Side-chain changes in an antibody Fv designed against a DUF6894 family protein

The target is a DUF6894 family protein from Bradyrhizobium, possibly a single domain of it, with the sequence: MEHAARLGILELMPKYFFHVHSAKPSHDEVGEDLPDDETAWRAATRLVGEVMRDINGKFRPGQDWSLEVTNEARKPIYFITIGSRKLA

The starting Fv, numbered sequentially along each of its VH and VL chains, is: VH: QVQLVQSGAEVKKPGASVKVSCKASGYNIIADPIHWVRQAPGQRLEWMGWIRRFFGSTRYSQKFQDRVTITRDTSTTTAYMELSSLRSEDTAVYYCALEFISYGGEIEIIWGQGTMVTVSS VL: DIVMTQSPDSLAVSLGERATINCKSSQSLLDSRSGKNRLAWYQQKPGQPPNLLIYWASTRASGVPDRFSGSGSGTDFTLTISSLQAEDVAVYYCHQYNPFPHTFGGGTKVEIK

Folding the sequences together gives this model.
């Protein structure tokens, strides 16, 4: 019950950065403290889902959109890309 | 373009609470923080805190942390700032602002129009 | 909290002349990891939200006229308007944006003499 109350535990959490690559790119300088890479991956998939919903058709066939997750050393660890095309 | 539209002016009594909304429209930038900043008449700007809308993570100024709660609606592009136990010195214009940084390191800041909150007895 | 001290509180400058505004922080704003000072300047006109002029102490924001420049490092910073125009009448604020809390200077009111 009292395990997670120490401030020092939070200071050990890795930081992850979520960068959007699109027509208007978004570079994440703030970052998010997450316990591990798997948690960062789950957050990335949720972020992509929310972005796709909010675009509401403004993402046109032939356009690319991607999300890059980097760790605290600024090294890429995950990349999600969404492509589309018109087939006739 | 991205716009931030805030809720309307409010008049409150001391001891009450106020909740100001800030809705983003346009290109969706959901990972970047939304800041809350206030300005009392004739005084300097005062940073209250921020929320990263998608993550829900917040940071508060120590001055306000016992009285301010910054939240968001997980299904919309709206953030909220609630300030409790209002006093006359809380009379101010309350702004939300969206900050993001491009890959070139260029900072862009988009401000809401401001919400006047008047606390009077 | 980092205290931001601006000077002067107000100044009157003739059209076309140089306006100089100073800002001092109680702690260094230099981020040793990036080598950048986390200091911005804002212009605010009555009834309007602030408008970003300068960030990283010396980088001009998009659309801001060349007459605005920022300089300084560490704890001492300056905003310079090289040739004051009528539309530059406003209150100017410095702003430090370390992770938290962010703090602002007291403002400098610039008027036409």
């Amino acid at each position: 019950m009292e395990h997670a109350a120490r401030l020092g535990i939070l200071e050990l959490m890795p930081k992850y950065f979520f960068h959007v690559h699109s027509a208007k790119p978004s570079h994440d300088e703030v970052g998010e403290d997450l316990p591990d890479d798997e948690t960062a991956w789950r957050a990335a998939t949720r972020l992509v889902g929310e972005v796709m919903r909010d675009i509401n058709g403004k993402f046109r066939p032939g356009q690319d959109w991607s999300l890059e997750v980097t760790n605290e050393a600024r090294k890429p660890i995950y990349f999600i890309t969404i492509g589309s095309r018109k087939l006739a | 373009q991205v716009q931030l539209v805030q809720s309307g002016a409010e008049v409150k009594k001391p001891g009450a609470s106020v909740k100001v909304s800030c809705k983003a429209s346009g290109y969706n930038i959901i990972a970047d923080p939304i800041h809350w900043v206030r300005q009392a008449p004739g005084q300097r700007l005062e940073w209250m805190g921020w929320i990263r809308r998608f993550f829900g993570s917040t940071r508060y100024s120590q001055k306000f942390q016992d009285r301010v709660t910054i939240t968001r609606d997980t299904s919309t592009t709206t953030a909220y700032m609630e300030l409790s136990s209002l006093r006359s010195e809380d009379t101010a214009v309350y702004y939300c602002a969206l900050e993001f940084i491009s890959y070139g390191g260029e900072i862009e800041i988009i401000w809401g129009q401001g919400t006047m909150v008047t606390v009077s007895s | 909290d980092i205290v931001m001290t601006q000077s002067p509180d107000s100044l009157a400058v003739s059209l076309g002349e140089r306006a100089t505004i100073n800002c001092k922080s109680s702690q260094s704003l230099l981020d040793s990891r990036s080598g950048k000072n986390r200091l911005a300047w804002y212009q605010q006109k009555p009834g309007q939200p602030p408008n970003l002029l300068i960030y990283w102490a010396s980088t001009r924001a998009s659309g801001v006229p060349d007459r605005f420049s920022g300089s300084g490092s560490g704890t001492d910073f300056t905003l310079t308007i090289s040739s004051l125009q009528a539309e530059d009448v406003a209150v100017y604020y410095c702003h430090q944006y370390n992770p938290f809390p962010h703090t602002f200077g007291g403002g400098t009111k610039v008027e036409i003499k």

All structures and binding outcomes described here are computational predictions, and none has been measured in an assay.

With VH N28D and VH Y103R, the binder is predicted to hold the target less firmly. In the starting design, the first template, N28 of CDR-H1 hydrogen bonds to target D54, while Y103 of CDR-H3 rests against target P25. The variant cannot be placed reliably, so its contacts are unknown. An aspartate facing D54 would bring like charges together, and arginine replaces an aromatic ring with a flexible, charged chain. Either could be responsible, and neither is kept.

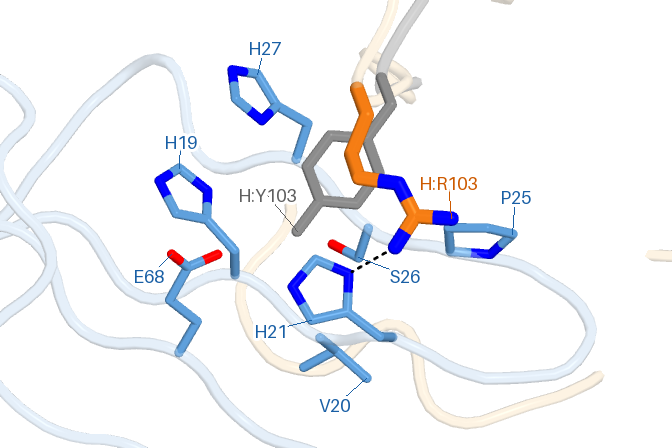
VH Y103R near target H19, H21, P25, H27 and E68, with the old side chain in gray, the new one in orange and target residues in blue. These views use one predicted model apiece and draw its polar contacts as dashes; the text follows the consensus of the predictions, so the two can differ.

What VH F55H and VH Y103H do is greatly reduce predicted binding. F55, in CDR-H2, lies against target F18 and E32 in the template, and Y103 against target P25. The variant again has no dependable pose. Histidine is aromatic but smaller and more polar than either residue, so it may cover these surfaces poorly, although the two effects cannot be separated. The template stands.

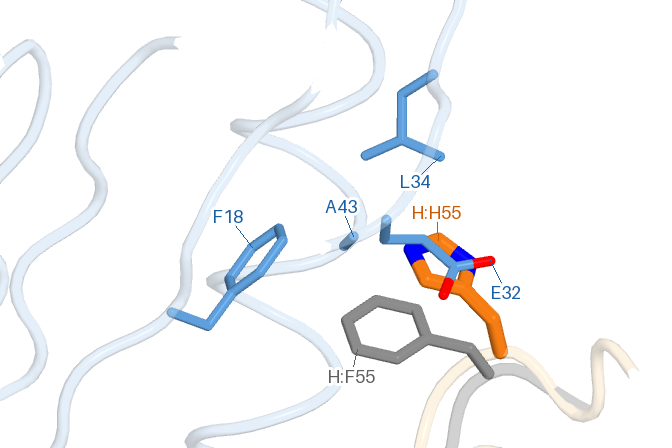
VH F55H, laid onto the earlier design's pose, with target F18, E32, L34 and A43.

Engineered into the template, VH R53L and VH S57T tighten predicted binding. Both lie in CDR-H2. R53 only grazes target D54, and leucine there makes no lasting contact. Threonine at 57 keeps the serine's hydrogen bond to target E32, and elsewhere VH Y103 gains contact with target H19. The branched threonine may hold its hydroxyl more steadily, but the contacts do not show which change matters. Both pass into the new template.

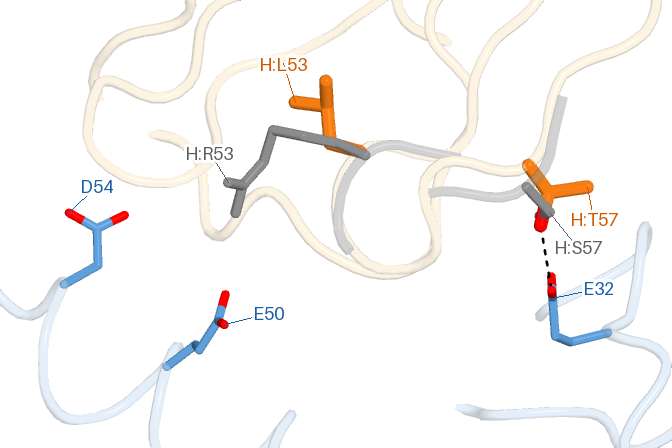
VH S57T and VH R53L with target E32, E50 and D54.

With VH R52H, the binder is expected to grip the target less firmly. R52 of CDR-H2 forms salt bridges with target D28 and E32, lies along V30 and G31, and hydrogen bonds to the G31 backbone. Histidine retains only a faint contact with E32. Shorter and mostly uncharged, it probably cannot span this acidic loop as arginine does. A new contact between VH F55 and target A43 does not compensate, and R52 stays.

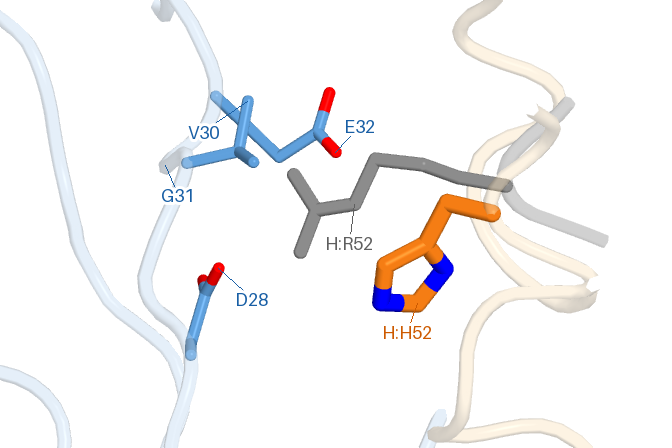
VH R52H with target D28, V30, G31 and E32.

The effect of VH F55Y and VH I101V is to reduce predicted binding sharply. In the template, F55 meets target F18 and E32, while I101 of CDR-H3 makes a backbone-to-backbone hydrogen bond with target H27 and leans on E29. No reliable complex emerges for the variant. Valine could in principle keep the backbone bond with less side-chain surface, while tyrosine adds a polar group to the ring. This variant alone cannot apportion the loss, and it is set aside.

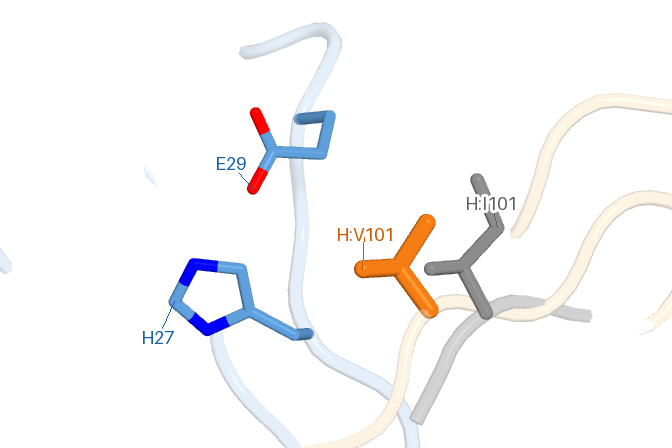
VH I101V with target H27 and E29.

Introduced into the template by itself, VH F55Y greatly loosens predicted binding. The model again finds no convincing arrangement to replace the one in which F55 touches target F18 and E32. This change is therefore sufficient to account for the previous loss, leaving the effect of VH I101V unknown. Since tyrosine differs only by a hydroxyl, the site probably lacks room for that group or a partner for it. F55 is retained.

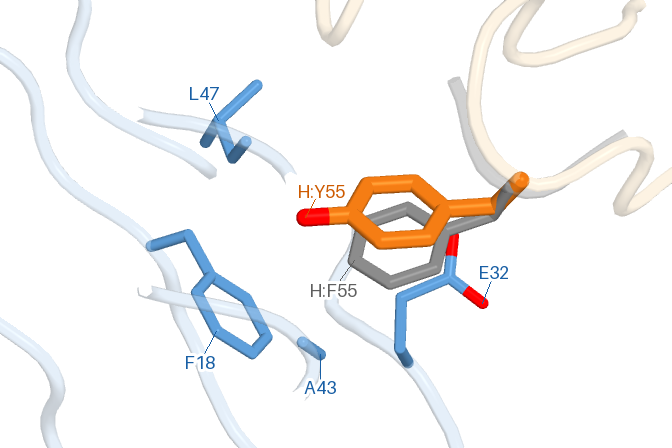
VH F55Y with target F18, E32, A43 and L47.

With VH F54L and VH Y103D, the modelled binder holds the target more weakly. F54 of CDR-H2 covers target R46, L47 and E50 on a helix. Leucine still touches L47 and makes a backbone hydrogen bond with R46, but no longer reaches E50. In the current template, Y103 lies against target H19, H21 and H27 and hydrogen bonds to H21 and E68, whereas aspartate merely brushes H21 and H27. VL R38 also loses its salt bridge to target E29, and VH R72 comes near the like-charged target R46. Both changes remove aromatic surface, which plausibly explains the result, and neither is adopted.

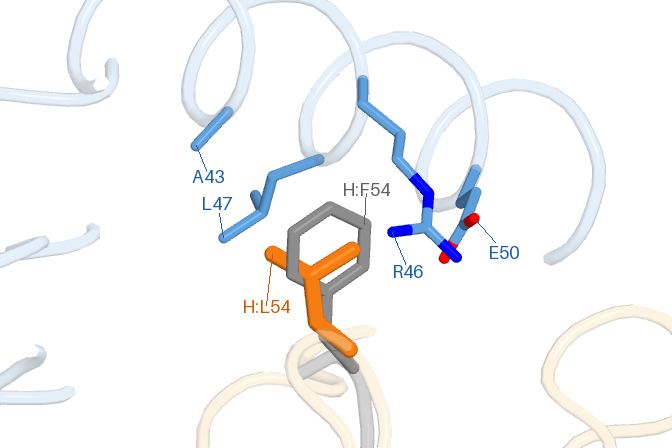
VH F54L with target A43, R46, L47 and E50.

What VH F55M does is cut predicted binding severely. The ring that meets target F18 and E32 becomes a flexible, nonpolar chain, and the resulting pose is too uncertain to interpret. Hydrophobic character alone thus appears insufficient here, and the template is unchanged.

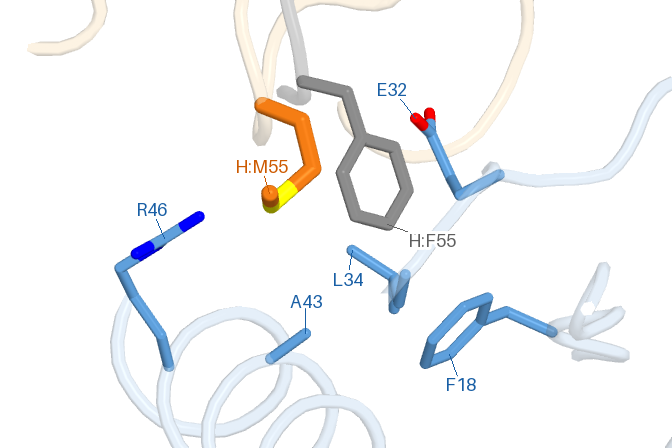
VH F55M with target F18, E32, L34, A43 and R46.

Placed in the template, VH F55I greatly loosens the predicted interaction. Isoleucine is shorter and branches near the backbone, so it may not reach target F18 and E32 as the ring does, though no trustworthy pose is available to confirm this. Together with the histidine, tyrosine and methionine variants, it suggests a site that needs the flat shape, size and nonpolar edge of phenylalanine, which remains in place.

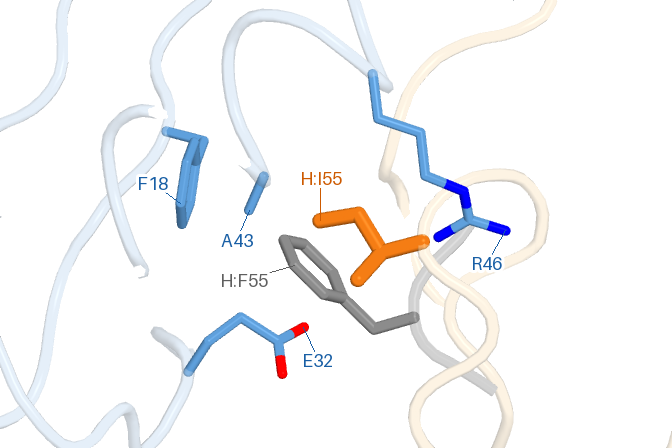
VH F55I with target F18, E32, A43 and R46.

With VH R52M, VH F100Y and VH Y103L, the binder is predicted to hold the target far less firmly. Methionine cannot reproduce the salt bridges from R52 to target D28 and E32, and leucine lacks the hydroxyl that Y103 offers to target H21 and E68. F100, which adjoins target K24, gains a hydroxyl. The complex is not modelled with confidence, so these explanations rest on the old contacts, and no single change can be blamed. None is carried forward.

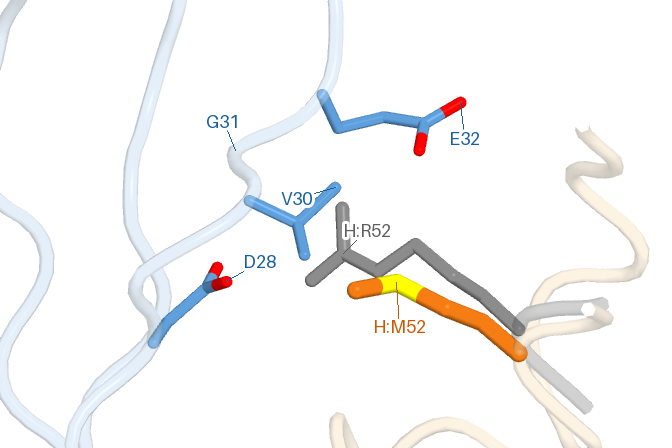
VH R52M, laid onto the earlier design's pose, with target D28, V30, G31 and E32.

The effect of VH A31L is to boost predicted binding. Alanine at this CDR-H1 position has no persistent contact, whereas leucine reaches target L47. VH I29 also comes against target E50, while VH R52 loses its packing against target G31. The longer side chain most likely fills space beside the helix and buries nonpolar surface. This variant becomes the template.

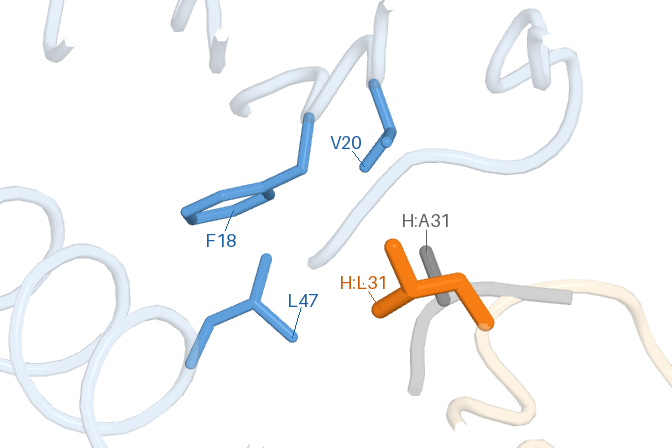
VH A31L with target F18, V20 and L47.

Engineered into the template, VL G35Q leaves predicted binding about as it was. Neither glycine nor glutamine at this CDR-L1 position engages the target steadily, consistent with a site that tolerates a larger polar residue without benefiting from it. The template keeps its glycine.

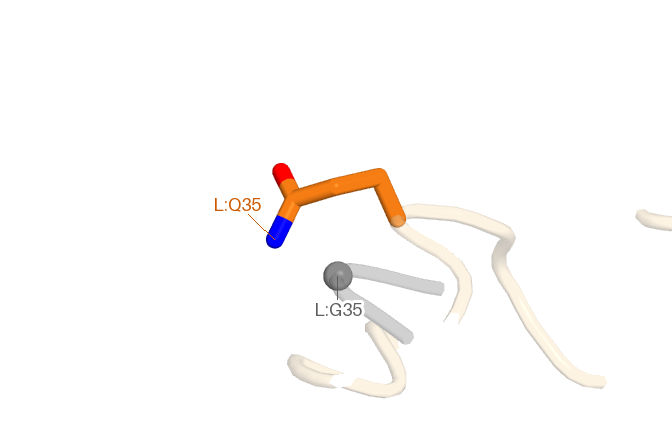
VL G35Q, with no target residue close enough to be drawn.

With VH T57P, VL R33Y and VL R38I, the binder's predicted hold is much weaker. Proline still touches target E32 but loses the threonine's hydrogen bond, and may also constrain CDR-H2. In CDR-L1, tyrosine at 33 keeps contact with target R74 while removing a close pairing of positive charges, and isoleucine at 38 gives up the salt bridge to target E29. The lost polar interactions probably outweigh any relief of repulsion, although no change is tested separately. All three are discarded.

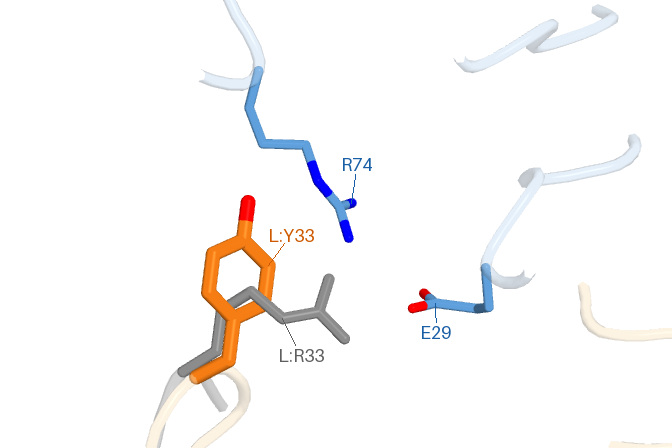
VL R33Y with target E29 and R74.

What VH I30L and VH E99R do is strengthen predicted binding. I30 touches the target helix in the starting design but has no stable contact in the present template, and leucine restores contact with target L47. At the base of CDR-H3, E99 makes no lasting contact, whereas arginine forms a salt bridge with target E29. VH F55 also gains target A43, while VH I29 loses target E50. Better nonpolar fit and a charge suited to the acidic loop could each contribute, and both changes enter the template.

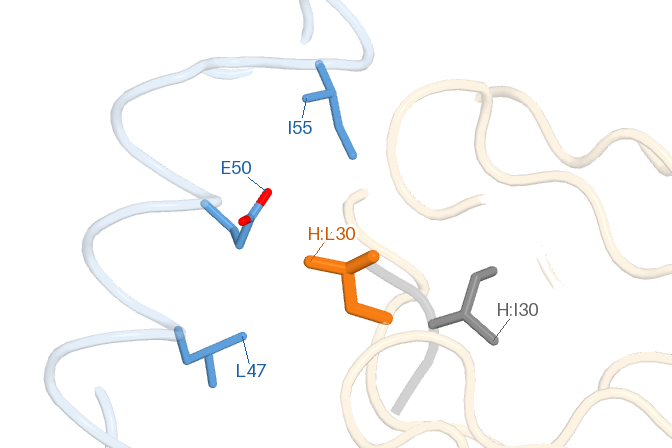
VH I30L with target L47, E50 and I55.

Built into the template together, VH F100T, VL G35Q and VL P101H tighten predicted binding. The smaller threonine lies against target S26, where phenylalanine lay against K24. Neither VL position, in CDR-L1 and CDR-L3 respectively, contacts the target consistently before or after. Elsewhere, VH Y27 gains contact with target I55 and a hydrogen bond to the K58 backbone, and VH L30 reaches target V51. VH P33 loses target V30, and VH E108 loses its salt bridge to target K24. Removing the ring may let CDR-H1 settle closer, but that is an inference, and only G35Q has been tested alone, with little effect on an earlier template. All three are kept.

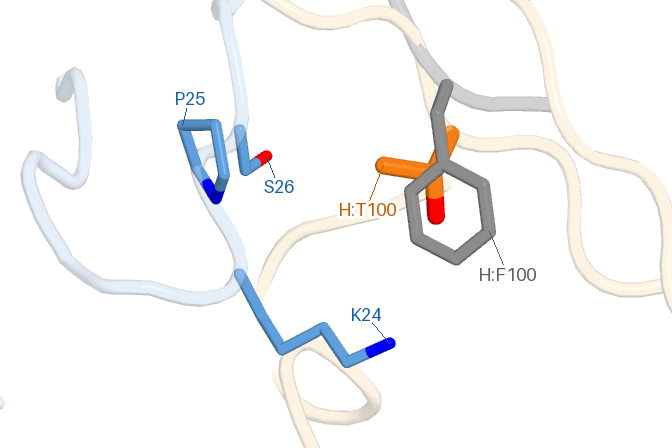
VH F100T with target K24, P25 and S26.

This last variant is the best design overall, with a confidently modelled interface and predicted binding far better than at the start. It carries VH I30L, A31L, R53L, S57T, E99R and F100T, together with VL G35Q and P101H.

Its sequence is: VH: QVQLVQSGAEVKKPGASVKVSCKASGYNILLDPIHWVRQAPGQRLEWMGWIRLFFGTTRYSQKFQDRVTITRDTSTTTAYMELSSLRSEDTAVYYCALRTISYGGEIEIIWGQGTMVTVSS VL: DIVMTQSPDSLAVSLGERATINCKSSQSLLDSRSQKNRLAWYQQKPGQPPNLLIYWASTRASGVPDRFSGSGSGTDFTLTISSLQAEDVAVYYCHQYNPFHHTFGGGTKVEIK

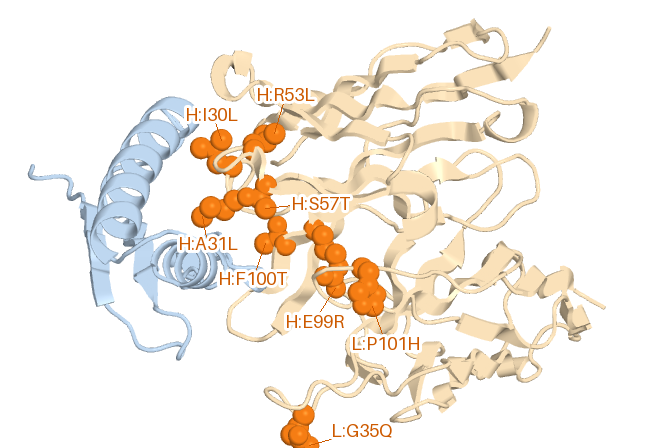
The whole final complex, with the target in pale blue, the binder in pale orange and side chains that differ from the start as orange spheres.

Against this target, the predictions favor nonpolar side chains over target F18 and the helical face bearing A43, L47 and V51. Phenylalanine at VH 55 is the strictest requirement observed, and leucine at VH 31 is the clearest isolated gain. VH L30 and F54 complete this patch, though neither is tested alone. On the acidic target loop from D28 to E32, the predictions favor positive charge and hydrogen-bond donors: arginine at VH 52 above all, with a hydroxyl at VH 57 and arginine at VL 38. Arginine at VH 99 accompanies a gain, but its salt bridge is not seen in the final model. The favored design also keeps the backbone bond from VH I101 to target H27 and a tyrosine at VH 103 against the target's histidines and E68, with a small residue at VH 100 and VH Y27 reaching target I55 and K58.

The predictions argue against replacing VH F55, even with close relatives, and against shortening or neutralizing VH R52. More tentatively, since the evidence comes from combined changes, they disfavor replacing VH Y103, placing an acid opposite target D54, and removing the polar partners of target E29 and E32.